User: Which surface of the DUF3343 domain-containing protein from Eubacteriales does this nanobody cover?

Target: MNEMYIVSFNSTHHAIKTDKILSENEVTSTTLPTPREITASCGISIRFLYNDIDKVSNILKDNNIEYKGIFHIKRLEDGKKEVKKID

Starting nanobody: QVQLVETGGGLVQAGGSLRLSCAASGSISSILAMGWFRQAPGKEREFVATIIWEDGFGYYADSVKGRFTISRDNGKNMVYLQMHSLKPEDTAIYYCAAARKGNRTPWLNPDYWGQGTQVTVSS

In silico complex, binder last:
Amino acid sequence: MNEMYIVSFNSTHHAIKTDKILSENEVTSTTLPTPREITASCGISIRFLYNDIDKVSNILKDNNIEYKGIFHIKRLEDGKKEVKKID
Amino acid sequence: QVQLVETGGGLVQAGGSLRLSCAASGSISSILAMGWFRQAPGKEREFVATIIWEDGFGYYADSVKGRFTISRDNGKNMVYLQMHSLKPEDTAIYYCAAARKGNRTPWLNPDYWGQGTQVTVSS
């Protein structure tokens, strides 16, 4: 698979809070350092499945959690990565 | 059980390059991620890089971004850490680590560890 979906945060606190709620709701997801393609600075992101985009979005809205963005990252044939912000 | 064996450590001059390899064996199908941690003398072990087994995307500590690349060999149970522009502060024991499926924080709390390989960067 050459693509992934992540939500990125400016705050470690917000990332940790979101991960806890996702775990409690049994959403398959993994916390990871934010990809360099999104920011050069330190940060935490959560990798999740395409089918869970709406669920993740609703959790963020319902809990008033600030986030940097929701991104789709795709590896291209030349090895470069395409980053699209989808929210 | 998963066994991890590191190779490729050694002595290198500052500015140089080195490639670490990690061979995994055992219950490989249960692996979510593999990665590298390091521990310098007198310091706590710190995260370096991790790669998600299924999709091959790599993730890095800030201190190594742009200098290190983690990769996986398709069809083999091997993970590599390619290190460039090495600095004396990169001197450490480098540990291969792996996380099982279901682990939510592979970059903090991996489930399996290798024995470690020494990397020494001289000025």
């Amino acid at each position: 698979m050459n693509e992934m979906y992540i939500v990125s945060f400016n705050s470690t606190h917000h990332a940790i809070k979101t991960d806890k709620i996702l775990s409690e709701n049994e959403v398959t997801s993994t916390t990871l350092p934010t990809p360099r393609e999104i920011t050069a600075s330190c940060g935490i992101s959560i990798r999740f499945l395409y089918n869970d985009i709406d669920k993740v979005s609703n959790i963020l809205k319902d809990n008033n959690i600030e986030y940097k963005g929701i991104f789709h990252i795709k590896r291209l044939e030349d090895g470069k990565k395409e980053v699209k912000k989808i929210d | 059980q998963v066994q991890l064996v590191e190779t490729g450590g050694g002595l290198v001059q500052a500015g140089g390059s080195l490639r670490l390899s990690c061979a995994a064996s055992g219950s490989i199908s249960s692996i979510l991620a593999m990665g590298w941690f390091r521990q310098a003398p007198g310091k706590e072990r710190e995260f370096v890089a991790t790669i998600i087994w299924e999709d091959g995307f790599g993730y890095y500590a800030d201190s190594v971004k742009g200098r290190f690349t983690i990769s996986r060999d398709n069809g083999k149970n091997m993970v590599y850490l390619q290190m460039h522009s090495l600095k004396p502060e990169d001197t450490a024991i480098y540990y291969c680590a792996a996380a099982r499926k279901g682990n939510r924080t592979p970059w903090l709390n991996p489930d399996y560890w290798g024995q470690g390989t020494q990397v020494t960067v001289s000025s």

Expert: It covers the target strand carrying T30 to P33, nearby strand residues including M4, R47, I73 and R75, and a helix bearing D19 and S23. Numbering is sequential along each chain, with no antibody scheme. Every structure and outcome here is computed, and none comes from a binding measurement.

User: Binder D55, in CDR2, touches target M1, forms a salt bridge with R47 and hydrogen-bonds to R75 through its backbone. Where does D55->Q land relative to the start?

Expert: Below it in predicted binding, so the start remains the working design. Q55 keeps only a hydrogen bond to target R47. A neutral amide probably cannot replace the charge pairing.

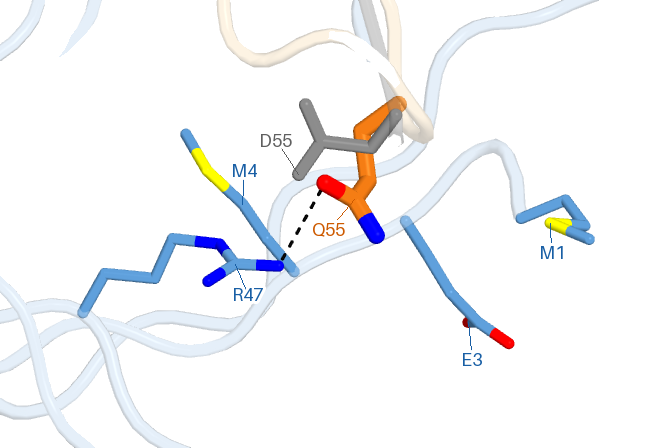
D55->Q, with the old side chain gray, the new one orange, and target M1, E3, M4 and R47 blue. Dashes in these pictures mark polar contacts in a single prediction; the text follows the consensus of the predictions, so the two can differ.

User: Binder F57 lies against target N2, E3, M4, I73, R75 and K81, while T105 in CDR3 grazes target T31. Is F57->W with T105->R tighter, looser or the same?

Expert: About the same, as modelled, and neither is kept. W57 retains target M4, I73, R75 and K81, and R105 forms a salt bridge with target D19. The changes could each be neutral or could cancel out.

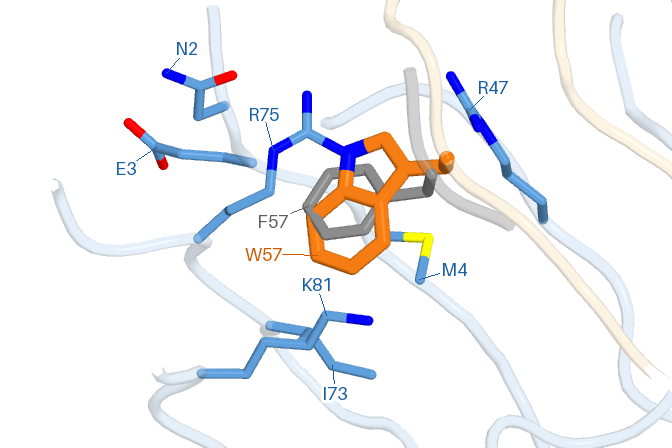
F57->W among target M4, I73, R75 and K81.

User: Binder W107, in CDR3, hydrogen-bonds to target T31 and touches L32, P33 and I44. Is W107->H neutral?

Expert: No, it is predicted to be beneficial, and it enters the working design. H107 keeps the bond to the backbone of target T31 and rests against T31, L32 and P33. A smaller ring apparently suffices, though the contacts don't explain the gain.

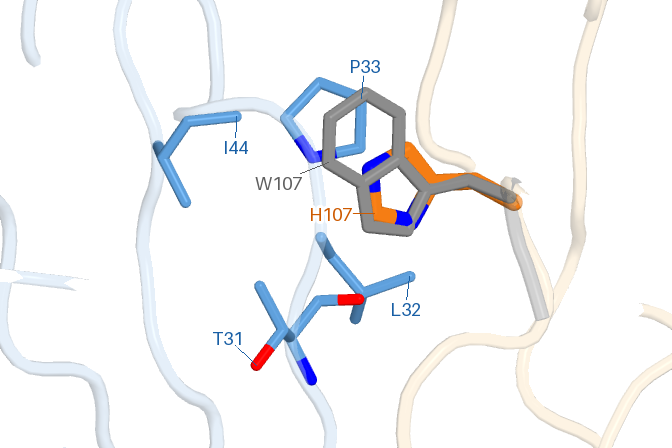
W107->H beside target T31, L32, P33 and I44.

User: Binder T50 brushes target L32, and F57 covers the target patch around M4 and I73. Does T50->S with F57->Y make the nanobody stick better?

Expert: No, predicted binding is far worse, and both are dropped. The mutant cannot be placed reliably on the target, and neither change can be singled out.

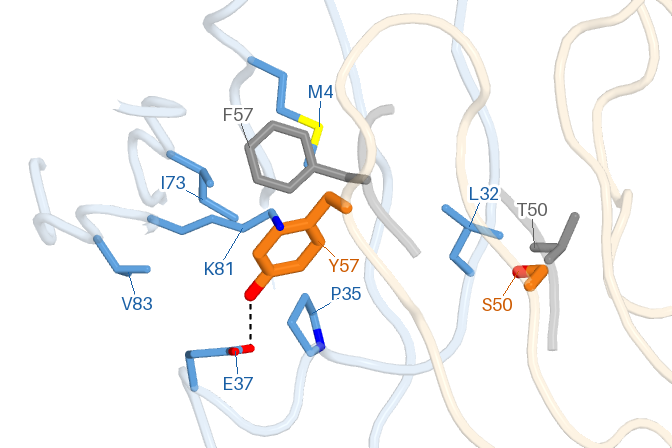
F57->Y and T50->S with target M4, L32, I73 and K81.

User: The backbone of binder G56 bonds to target R75, and Y59 in CDR2 sits on target M4, L32, P33 and P35. Characterise the outcome of G56->Y with Y59->M.

Expert: Greatly impaired binding is predicted, so neither stays. Y56 only skims target N2 and R75, and M59 holds just target L32. Losing either glycine's backbone freedom or the ring's broad coverage could be responsible.

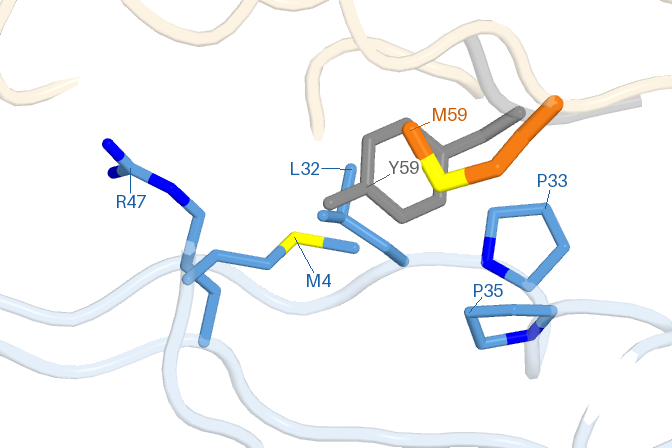
Y59->M against target M4, L32, P33 and P35.

User: Where does Y59->I, replacing that same ring, land relative to the working design?

Expert: Below it in the predictions, so tyrosine stays. I59 reaches target P33 and P35 but not M4 or L32, and binder F47 loses target P33. A short, branched side chain seems unable to span this hydrophobic patch.

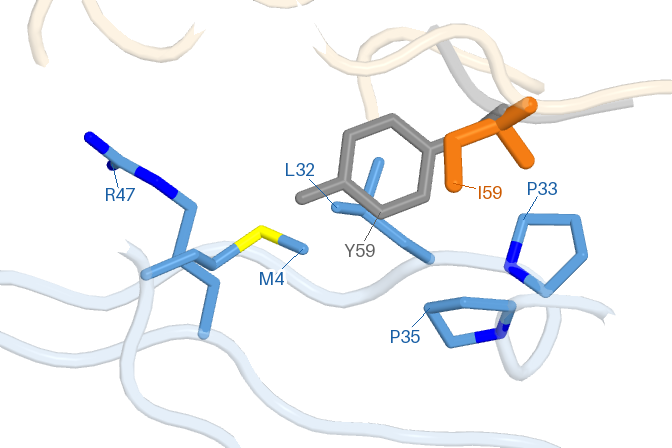
Y59->I against target M4, L32, P33 and P35.

User: Binder F57 stretches from the target's N-terminal residues to I73, R75 and K81. What is the verdict on F57->L?

Expert: Looser, by prediction, and it is discarded. L57 touches only target I73 and K81, suggesting that leucine is too small to bridge the site.

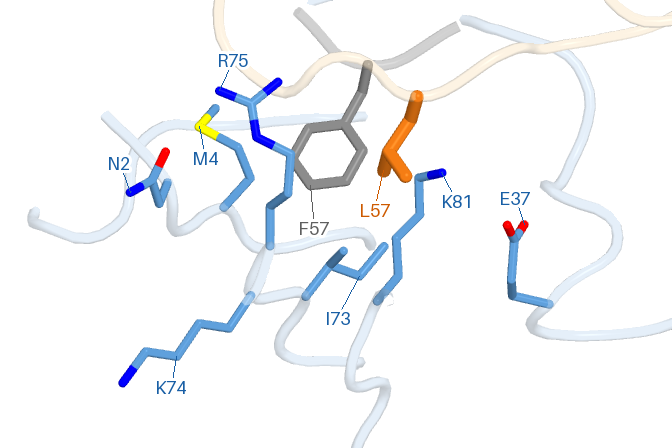
F57->L near target M4, I73, R75 and K81.

User: Binder E54 lightly contacts target M1 and R47, while H107 lies along target T31 to P33. Is E54->Y with H107->Q neutral?

Expert: No, it is computed to be highly detrimental, and neither is adopted. No dependable bound arrangement emerges, leaving the cause open.

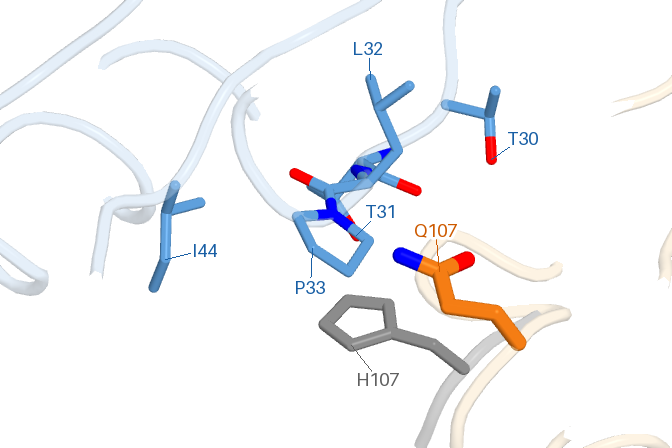
H107->Q beside target T31, L32 and P33.

User: Does F57->W alone, where phenylalanine covers target M4, I73 and their neighbours, help the binder stick?

Expert: Yes, it improves predicted binding and joins H107 in the working design. W57 contacts target M4, I73, R75 and K81. Binder Y59 gains a hydrogen bond to target R47, while binder G56 loses its bond to target R75. The broader ring plausibly suits these hydrophobic residues and long basic side chains. The earlier tie may reflect either T105->R or the presence of binder W107.

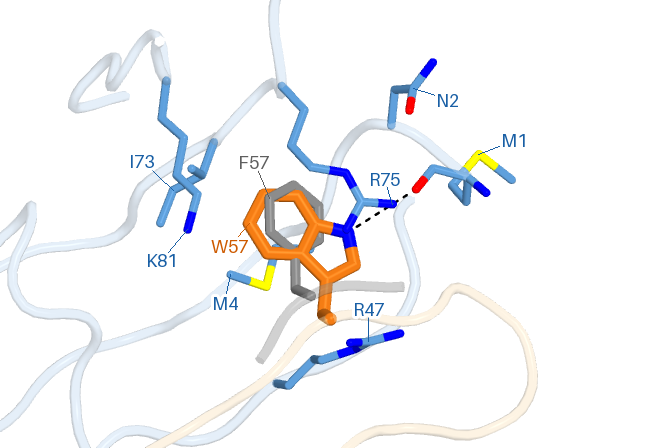
F57->W with target M4, R47, I73, R75 and K81.

User: Binder R104, in CDR3, pairs with target D19, touches S23 and hydrogen-bonds to V27, S29 and T31. Characterise R104->Q combined with W57->M, which replaces the ring over target M4 and I73.

Expert: Modelled binding is severely impaired, and both are rejected. There is no trustworthy placement to inspect, though disturbing two extensive contact sites at once is a likely cause.

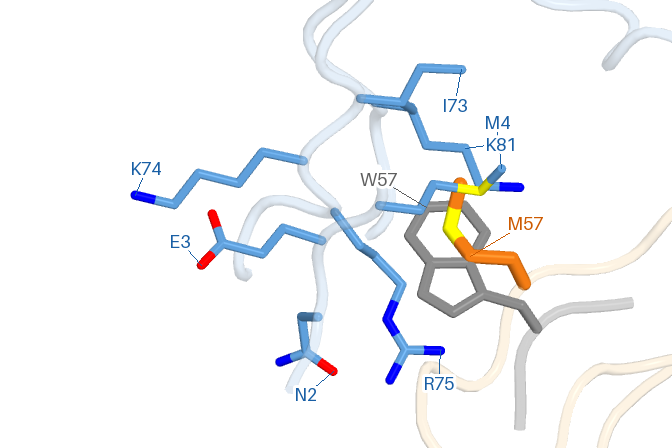
W57->M among target M4, I73, R75 and K81.

User: Binder G56 now only grazes target R75, and Y59 contacts target M4, L32, P33, P35 and R47. Where does G56->Y with Y59->M land on this background?

Expert: Far below the working design in predicted binding, and it is dropped again. This time the complex is too uncertain to read. Binder W57 evidently doesn't rescue the pair.

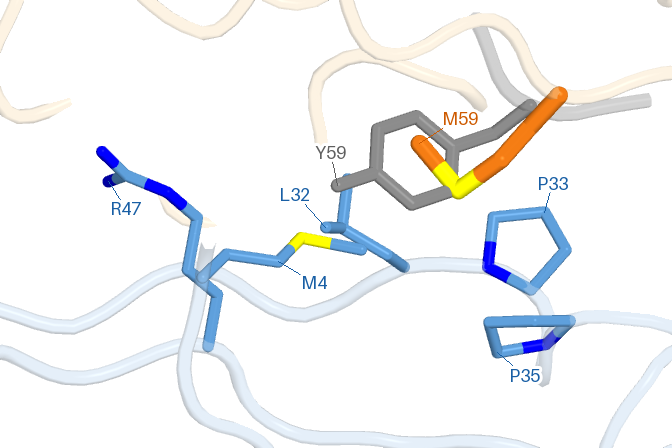
Y59->M near target M4, L32, P33 and R47.

User: Binder W57 rests on target M4, I73, R75 and K81. Is W57->R tighter, looser or the same?

Expert: Much looser, as computed, so tryptophan remains. The mutant has no reliable docking position. A positive charge beside target R75 and K81 may be repelled.

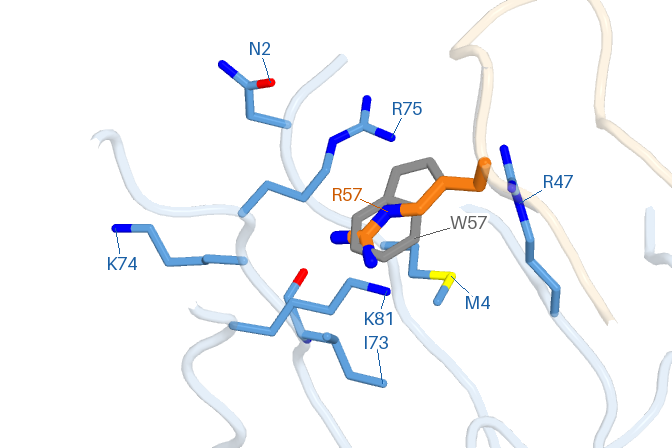
W57->R laid onto the earlier design's pose, with target M4, I73, R75 and K81.

User: Binder Y59 covers the patch around target L32, and R104 links target D19 to the nearby strand. Is Y59->M with R104->Y neutral?

Expert: No, it is predicted to be very harmful, and neither carries forward. Contacts cannot be assigned with confidence. Losing the ring at 59, the charge at 104 or both could explain it.

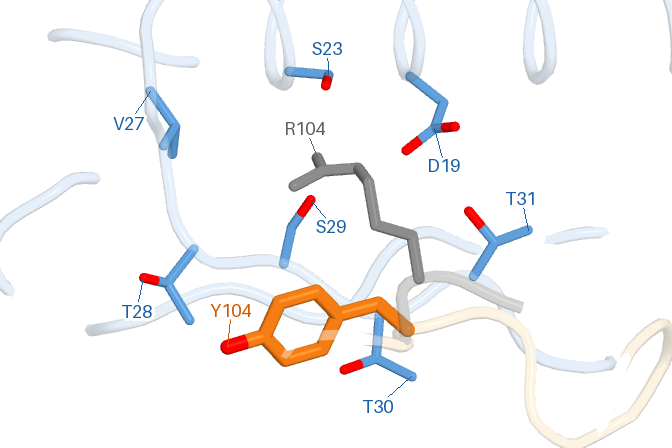
R104->Y laid onto the earlier design's pose, with target D19, S23, S29 and T31.

User: Binder H107 bonds to the backbone of target T31 and touches T31, L32 and P33. Does H107->F improve the hold?

Expert: No, predicted binding stays roughly where it is, and histidine is retained. F107 touches the same residues without the hydrogen bond, so ring packing may matter more than that bond.

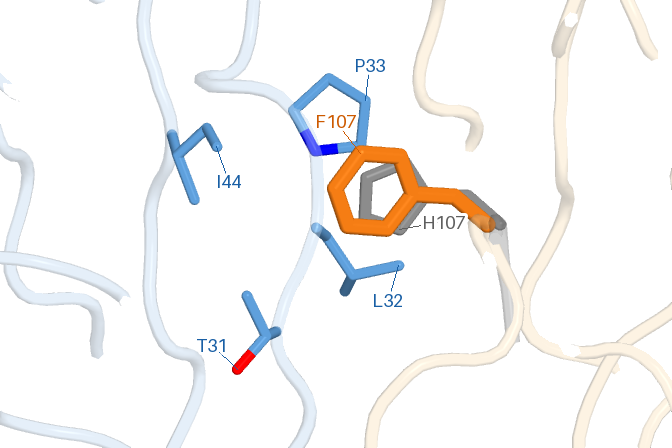
H107->F beside target T31, L32, P33 and I44.

User: Binder Y59 bonds to target R47 while covering M4, L32, P33 and P35, and T105 skims target T31. Characterise Y59->F with T105->S.

Expert: Improved binding is predicted, and both enter the working design. F59 keeps target M4, L32 and P33, S105 still skims target T31, and binder G56 regains its bond to target R75. The tyrosine hydroxyl looks dispensable, but neither change can take sole credit.

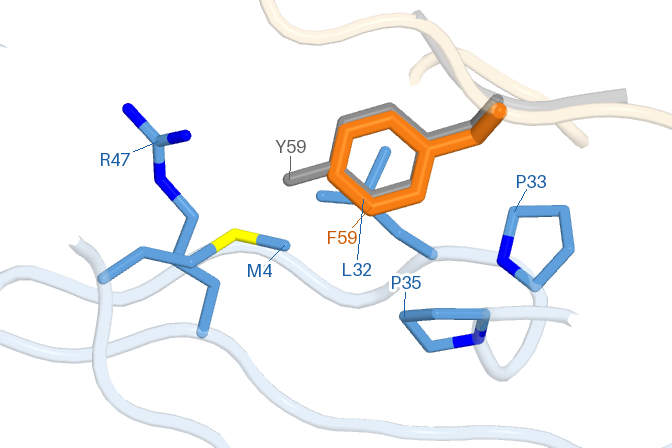
Y59->F against target M4, L32, P33 and R47.

User: Binder T50 brushes target L32, and D55 engages target M1, R47 and R75. Where does T50->Y with D55->Y land?

Expert: Far below the working design, as modelled, so both are discarded. Y50 meets target L32 and P33, and Y55 lies against target R47 with a hydrogen bond. However, the salt bridge disappears, binder I52 loses target L32 and R47, and binder H107 loses its bond to target T31. Crowding and the lost charge may both contribute.

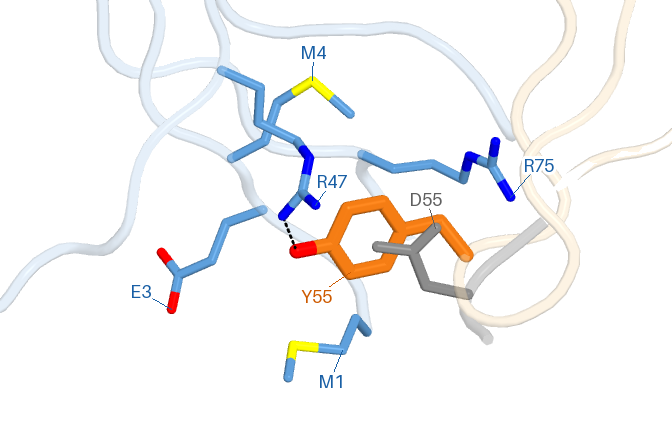
D55->Y near target M1, R47 and R75.

User: Binder R104 contacts target D19, S23, V27, S29 and T31. What is the verdict on R104->K?

Expert: Looser in the prediction, so arginine stays. K104 keeps the salt bridge to target D19 and bonds to S29 and T31, but loses S23 and V27. Charge alone seems insufficient, as arginine's broad tip reaches more partners.

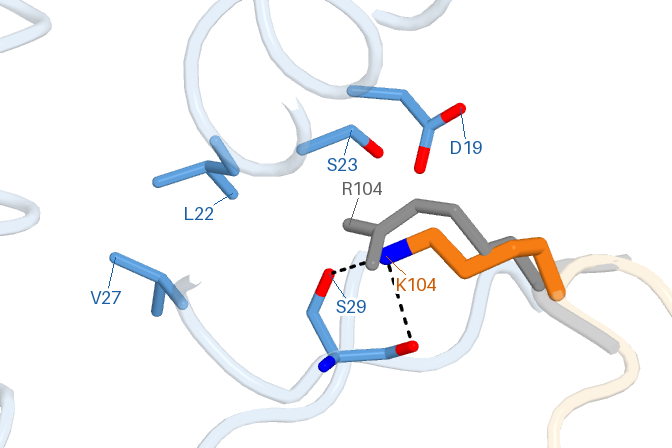
R104->K with target D19, S23, V27 and S29.

User: Binder T50 makes only glancing contact with target L32. Is T50->S neutral by itself?

Expert: No, it is expected to weaken binding and is left out. S50 has no consistent target contact, and binder I52 loses target L32. Threonine's methyl group may support the neighbouring packing.

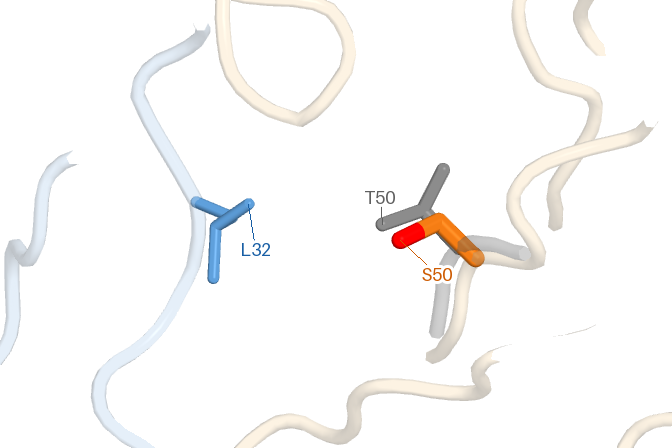
T50->S beside target L32.

User: The binder's own L32, in CDR1, grazes target T30, and F59 covers target M4, L32 and P33. Does L32->Y with F59->L make it stick better?

Expert: No, predicted binding is much worse, and neither is kept. Y32 rests on target T30 and hydrogen-bonds to R47, while L59 loses target M4. This fits a need for a ring at 59, though the new tyrosine may also cost something.

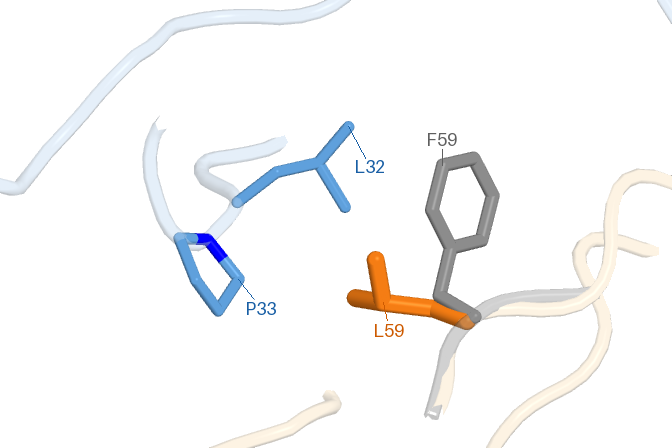
F59->L with target L32 and P33, the old binder laid onto the new pose.

User: Which design comes out best overall?

Expert: The one carrying F57->W, Y59->F, T105->S and W107->H. Its predicted binding is far better than the start's, and its interface is modelled with confidence.

Final nanobody: QVQLVETGGGLVQAGGSLRLSCAASGSISSILAMGWFRQAPGKEREFVATIIWEDGWGFYADSVKGRFTISRDNGKNMVYLQMHSLKPEDTAIYYCAAARKGNRSPHLNPDYWGQGTQVTVSS

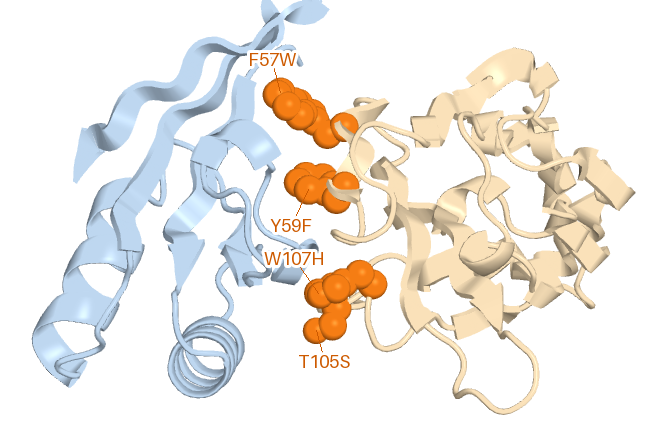
The final complex, with the target pale blue, the binder pale orange and side chains that differ from the start as orange spheres.

User: What does this target want from a binder?

Expert: In CDR2, the predictions favor tryptophan at 57 over target M4, I73, R75 and K81, and an aromatic ring at 59 over target M4, L32 and P33. Phenylalanine does best there, in company with binder S105. They also favor aspartate at 55 opposite target R47, and threonine at 50, which may support binder I52.

In CDR3, they favor arginine at 104 for target D19 and the adjoining strand, and a compact ring at 107, histidine or phenylalanine, along target T31 to P33. The binder's framework adds contacts through F47, D62 and K65, which no mutant probes.

The predictions disfavor aliphatic side chains at 57 or 59, positive charge at 57, losing the acid at 55, and even lysine at 104. Tyrosines at binder positions 32, 50, 54 and 56 appear only in poorly faring double mutants, so the case against each is less certain.